# Fitting a Minibinder to a Molybdopterin Dinucleotide-Binding Domain

A surface that mixes hydrophobic side chains with charges and exposed backbone poses a chemical problem: a binder must cover the nonpolar patches without stranding polar groups away from water. The site considered here, on a molybdopterin dinucleotide-binding domain-containing protein from the TACK group, was such a surface. All structures and binding outcomes were computed rather than measured.

Target sequence: MSLELDLIIEGFHDFEKAKRLGSLSEEYSKEASTLYLSKEDASALGVSEGDVVEVSSKAGSLKARVKVSNEVKKGLAFMPPSPCSMALISSSEYPLIIKVKVSKSTGEPTSLATLLPS

Starting minibinder, 90 residues: MDLIKKFQRILLKQAKNGGSSEEDFKDLIEILKHFKDSPYLVKNMVYLIGVFFPYKSVKKGYDKYKKYLPKGSVIRKELEKILKLMKKVE

The binder met the target mainly through helices 1, 3 and 5. Each variant was made from the running best, initially the starting design, and its edits were carried forward only if the prediction improved.

## Helix 3 and its neighbors

The first variant combined K16W, N44Y and F53D. Binder Lys16 had grazed target Leu24 and Leu116, while Asn44 had hydrogen-bonded to the backbone of target Ile9 and rested on Pro81. The backbone of binder Phe53 had bonded to target Lys19. With these edits, the modelled complex appeared less stable than the running best. Tyr44 lay against target Ile9, Pro81 and Tyr94 but made no hydrogen bond, a loss that the added packing may not have repaid. Trp16 met target Leu116, and Asp53 kept the backbone bond.

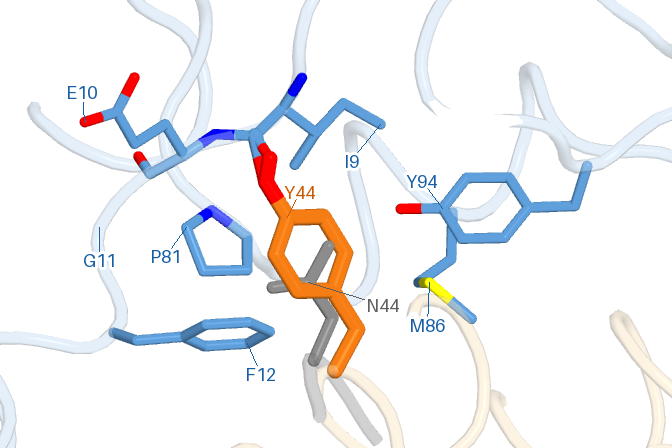
N44Y near target Ile9, Pro81 and Tyr94, with the old side chain gray, the new one orange and target residues blue. Each close-up shows one of several predicted models, with close polar atoms joined by dashes; only those that persist from model to model count as bonds in the text.

Next came D2P, L41E and L48F. Binder Asp2 had hydrogen-bonded to target Ser91, Leu41 had touched target Tyr94, and Leu48 had covered target Pro81, Ser82 and Met86. Our model suggested that the edits severely hindered recognition. No reliable bound arrangement emerged, so the cause was uncertain, although added charge and bulk on helix 3 were plausible liabilities.

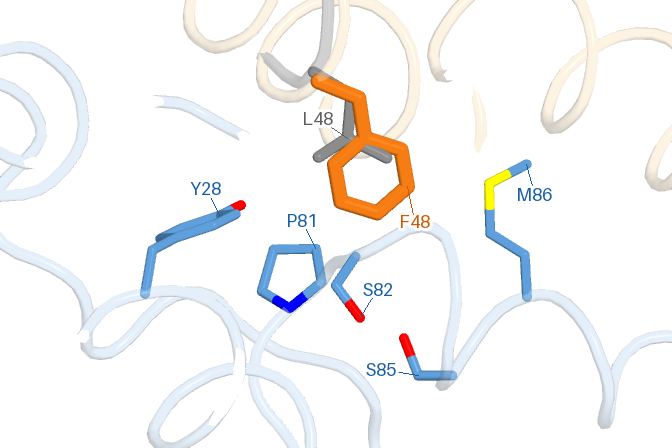
L48F near target Pro81, Ser82 and Met86.

Y47K, D63K, I82L and L85K replaced binder Tyr47, Ile82 and Leu85, all gathered around target Phe15, and Asp63, which had no lasting contact. The predicted interaction was weaker than that of the running best. Lys47 and Lys85 only skimmed Phe15, and Leu82 lost hold of it, suggesting that the ring needed a nonpolar enclosure.

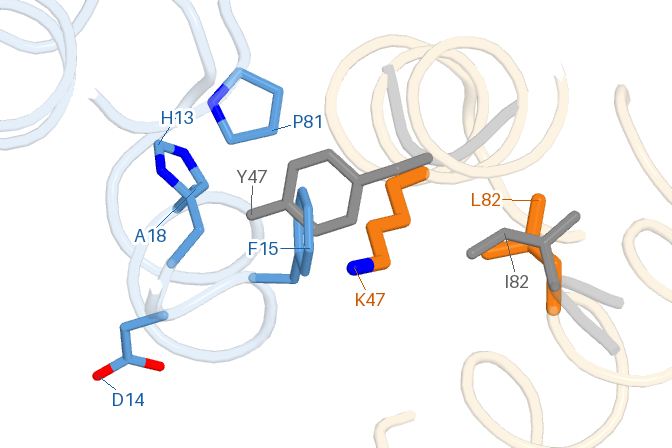
Y47K and I82L near target Phe15 and Pro81.

## Helix 1 and the target's Pro83 patch

Another variant carried Q8I, I10L and M86S. Binder Gln8 had lain against target Pro83 and Met86, hydrogen-bonding to the Pro83 backbone. Ile10 had no lasting contact, and the binder's own Met86 had touched target Phe15. The modelled complex appeared more stable, and this variant became the running best.

Binder Ile8 gave up the hydrogen bond but covered target Pro83, Met86 and Ala87, a nonpolar patch that probably suited a branched hydrocarbon. Ser86 still touched target Phe15, while target Lys19 gained a salt bridge to binder Glu90 and lost a bond to the Val51 backbone. No single edit could be credited.

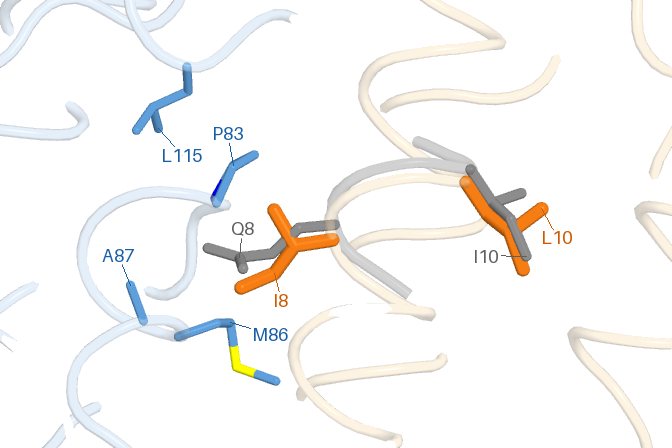
Q8I and I10L, shown with target Pro83, Met86 and Ala87.

## The two ends of helix 3

K5R, S38N, Y40R and G61A followed. Binder Tyr40 had hydrogen-bonded to the backbone of target Ile9 and leaned on Ile9 and Leu96. Lys5 and Ser38 had brushed target Ala59 and Tyr94, respectively, and Gly61 had no lasting contact. Our model suggested that recognition was essentially unaffected, so the edits were dropped. Arg5 bonded to the backbones of target Ala59 and Ala87, and Asn38 settled on target Tyr94, but Arg40 made only glancing contacts. Gains and losses may have cancelled.

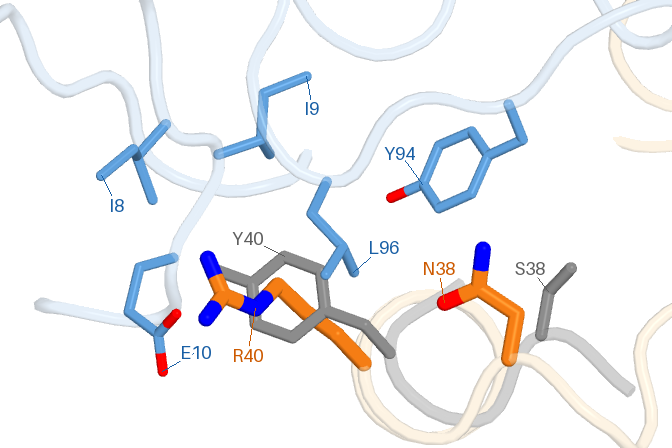
Y40R and S38N near target Ile9, Tyr94 and Leu96.

F7D, L41F, F52I and V89M were made together. Binder Phe7 and Leu41 had shared target Met86, Phe52 had met target Ser23, Tyr28 and Pro83, and Val89 had touched target Phe15, Glu16 and Lys19. The predicted interaction was far weaker than that of the running best. The binder could not be placed reliably, leaving a carboxylate beside target Met86 as only one possible explanation.

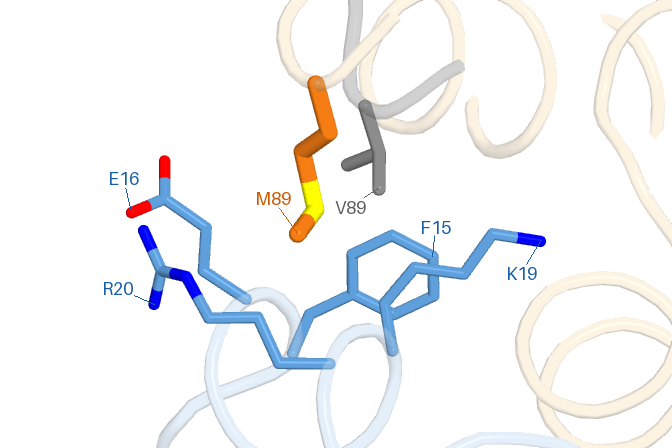
V89M near target Phe15, Glu16 and Lys19.

Y40W, L41M and Y47F all fell on helix 3. Binder Tyr40 had engaged target Ile9 and Leu96, Leu41 target Met86 and Tyr94, and Tyr47 target Phe15 and Pro81. The modelled complex appeared about as stable as the running best, which was retained. Trp40 lost the backbone bond and lay on target Pro95 and Leu96, while Met41 met target Ile89 and Tyr94. Phe47 kept both partners, suggesting that the ring mattered more than the hydroxyl.

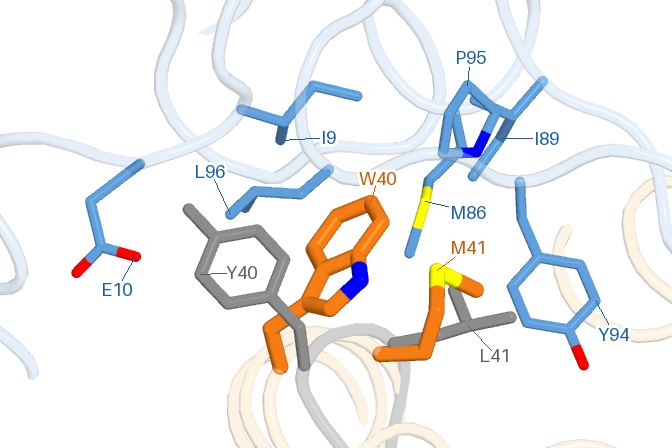
Y40W and L41M near target Ile89, Tyr94, Pro95 and Leu96.

Y40H and K59L changed the same tyrosine, beside target Ile9 and Leu96, and a helix 4 lysine without lasting target contact. Our model suggested that the pair enhanced recognition, and both edits entered the running best. His40 kept the Ile9 backbone bond and the Leu96 contact with a smaller ring, while Leu59 stayed out of the interface. The contacts did not explain the gain.

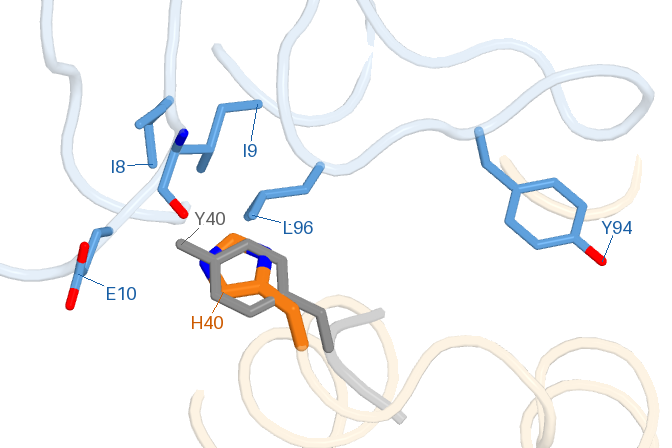
Y40H near target Ile9 and Leu96.

I8Q and H40R then replaced binder Ile8, on target Pro83, Met86 and Ala87, and His40, bonded to target Ile9. The predicted interaction was much weaker than that of the running best. Gln8 recovered its bond to Pro83 but lost Met86 and Ala87, and Arg40 traded the backbone bond for a salt bridge with target Glu10. Since arginine had been tolerated there earlier, lost packing at position 8 seemed the likelier cause.

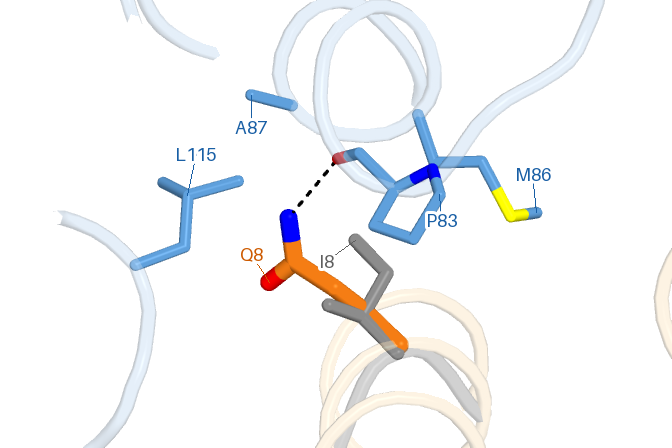
I8Q near target Pro83, Met86 and Ala87.

The next variant joined A15V, K16G, H40R and M45V. Binder Ala15 and Met45 had touched target Leu24 and Met86, respectively. Lys16 had bonded to the target backbone at Pro117 and Ser118, and His40 at Ile9. The modelled complex appeared less stable than the running best. Val15 kept its contact and Arg40 again paired with target Glu10, but Gly16 and Val45 scarcely reached the target. The shorter side chains probably left the interface underfilled.

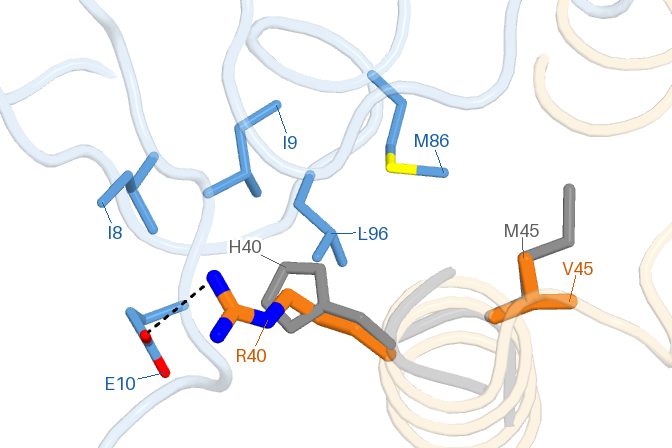
H40R and M45V near target Glu10, Met86 and Leu96.

## The flanks at target Lys19 and Tyr94

F35Q and V89Q altered binder Phe35, which had rested on target Ser91 and Tyr94, and Val89, which had lain along target Glu16 and Lys19. Our model suggested that they hindered recognition. Gln35 hydrogen-bonded to Tyr94 but left Ser91. Gln89 kept its neighbors, yet binder Glu90 lost its salt bridge to target Lys19. The new hydrogen bond apparently did not make up for these losses.

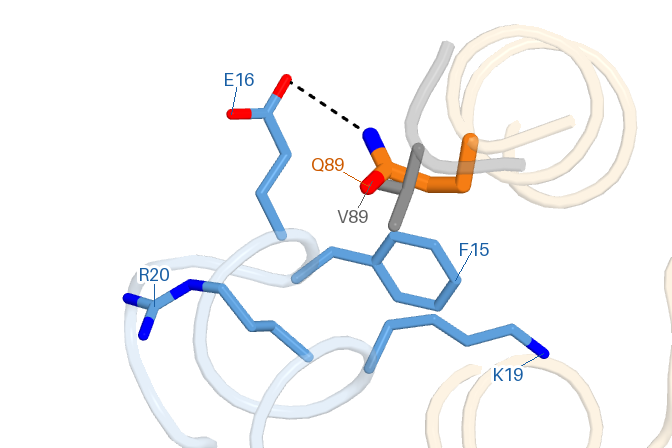
V89Q near target Glu16 and Lys19.

D2Q, V51W and V89D came next. Binder Asp2 had bonded to target Ser91, Val51 had nestled among target Phe15, Ala18 and Tyr28, and Val89 had touched target Glu16 and Lys19. The predicted interaction was far weaker than that of the running best. Gln2 and Asp89 made no lasting contacts, and Trp51 lost Phe15. Tryptophan may have been too large, shifting the binder enough to loosen distant contacts as well.

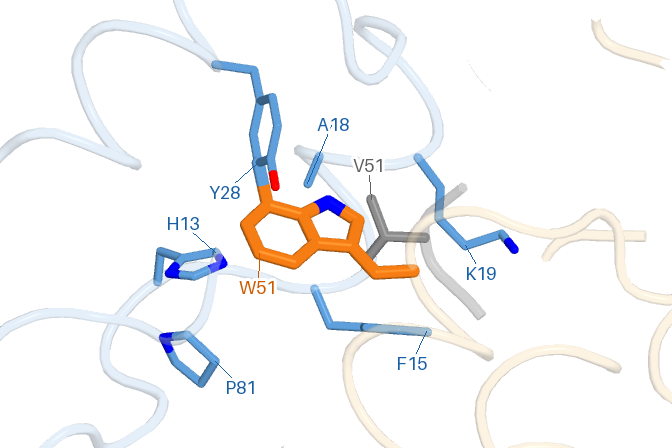
V51W near target Phe15, Ala18 and Tyr28.

D2E, K16R and L41E replaced binder Asp2, bonded to target Ser91, Lys16, bonded to the target's C-terminal backbone, and Leu41, seated on target Met86 and Tyr94. The modelled complex appeared much less stable than the running best. Glu2 and Arg16 touched the target without those hydrogen bonds, and Glu41 retained only Tyr94. Stripping water from a carboxylate in this nonpolar setting was probably costly, consistent with the earlier variant containing L41E.

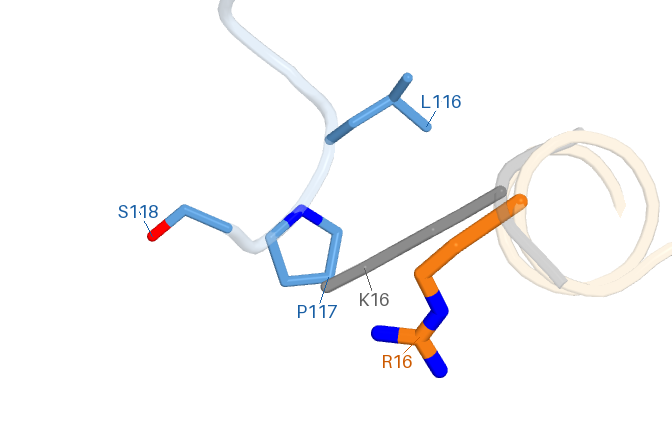
K16R near target Leu116, Pro117 and Ser118.

## The hydrophobic center and its rim

I4Q, F52V and V89E spanned the interface. Binder Ile4 had covered target Met86, Ile89 and Ser91, Phe52 target Ser23, Tyr28 and Pro83, and Val89 target Glu16 and Lys19. Our model suggested that the edits greatly hindered recognition. Gln4 held only Ile89, bonding to its backbone, and Val52 only Ser23, while Glu89 sat close to target Glu16. Lost packing and charge repulsion may both have contributed.

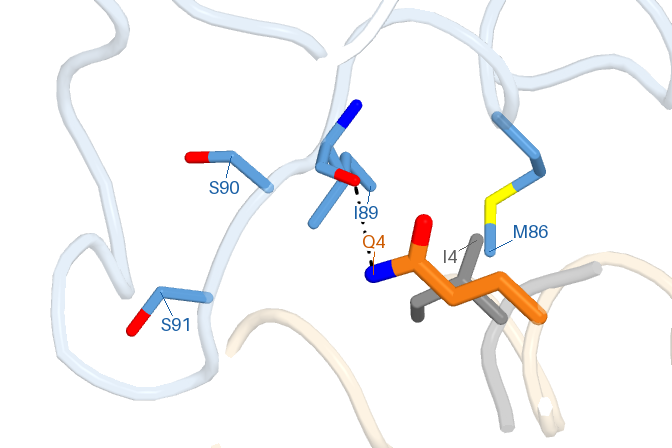
I4Q near target Met86, Ile89 and Ser91.

N44F and L48K changed binder Asn44, bonded to the backbone of target Ile9, and Leu48, over target Pro81, Ser82 and Met86. The predicted interaction fell far below that of the running best. No dependable arrangement was available to inspect, but phenylalanine could not supply the side-chain hydrogen bond, and lysine probably put a charge where little water could reach it.

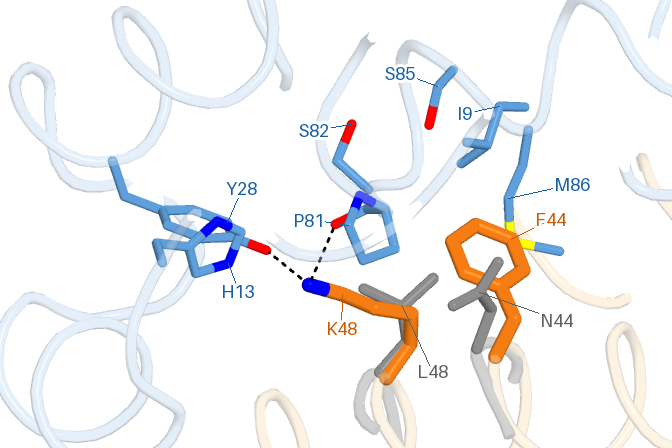
L48K and N44F near target Ile9, Pro81 and Met86.

R9M, K16Y, H34Y and H40R formed another variant. In the running best, binder Arg9 had no lasting contact, and His34 had grazed target Ser91 and Tyr94. Lys16 had bonded to the target backbone at Pro117 and Ser118, and His40 at Ile9. The modelled complex appeared more stable, and all four edits passed into the running best.

Met9 reached target Pro117. Tyr16 lay against target Leu24, Ala113 and Leu116 and bonded to the Ala113 backbone, while Tyr34 both touched target Ser91 and bonded to its backbone. Arg40 paired with target Glu10, as it had in two less favorable variants, so the gain more plausibly arose from the other new contacts.

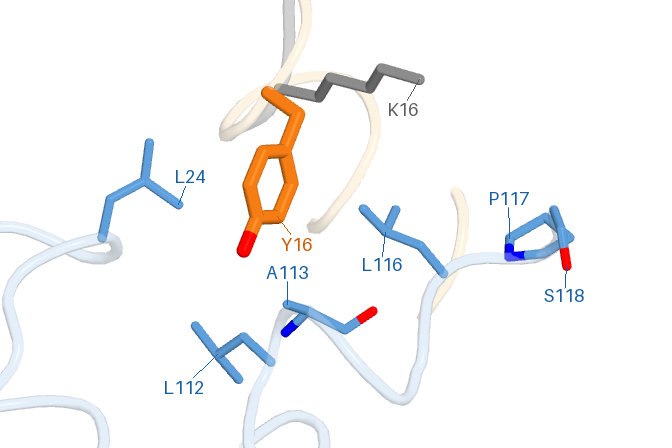
K16Y near target Leu24, Ala113 and Leu116.

Y16K, N44E, Y47D and V51I replaced binder Tyr16, beside target Leu24, Ala113 and Leu116, Asn44, bonded to target Ile9, and Tyr47 and Val51, both on target Phe15. Our model suggested that they strongly hindered recognition. Ile51 preserved the valine's contacts, but Lys16 and Asp47 hardly engaged the target, and Glu44 lost the backbone bond. The three charged replacements were therefore the likelier causes.

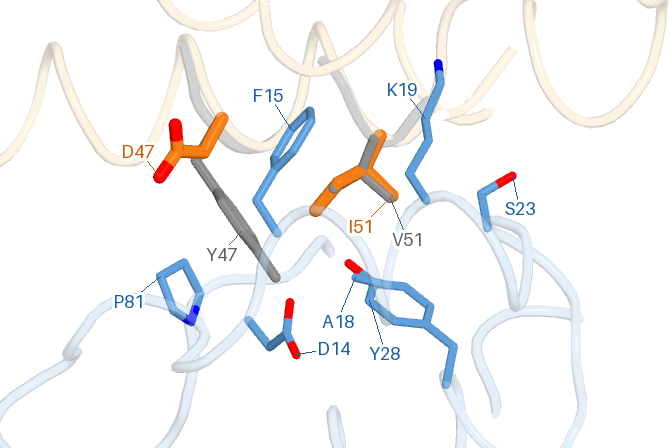
V51I and Y47D near target Phe15, Ala18, Tyr28 and Pro81.

## The whole interface

The best design carried Q8I, R9M, I10L, K16Y, H34Y, Y40R, K59L and M86S, and was predicted to bind far better than the start.

Final sequence: MDLIKKFIMLLLKQAYNGGSSEEDFKDLIEILKYFKDSPRLVKNMVYLIGVFFPYKSVLKGYDKYKKYLPKGSVIRKELEKILKLSKKVE

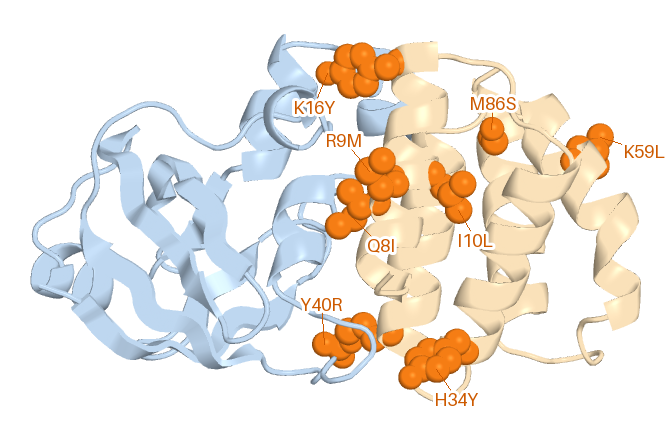
The final complex, with the target pale blue, the binder pale orange and side chains that differ from the start as orange spheres.

Because edits came in groups, the preferences of individual positions remained inferences. The predictions favored a hydrophobic center, with binder Ile4, Phe7, Ile8, Leu41, Met45 and Leu48 covering the target from Pro81 to Ile89. Around target Phe15 and Tyr28, they favored aromatic rings at binder positions 47 and 52, a compact aliphatic residue at 51, and nonpolar support from 82 and 85.

Among polar contacts, they favored binder Asn44 against the target backbone, along with tyrosines at 16 and 34 that could both pack and hydrogen-bond. Position 40 was more permissive, accommodating a backbone bond to target Ile9 or a salt bridge to Glu10. The predictions disfavored variants that put charges at binder positions 7, 41, 44, 47 or 48, placed an acid at 89 near target Glu16, shortened 45 or 52, or introduced large rings at 44 or 51.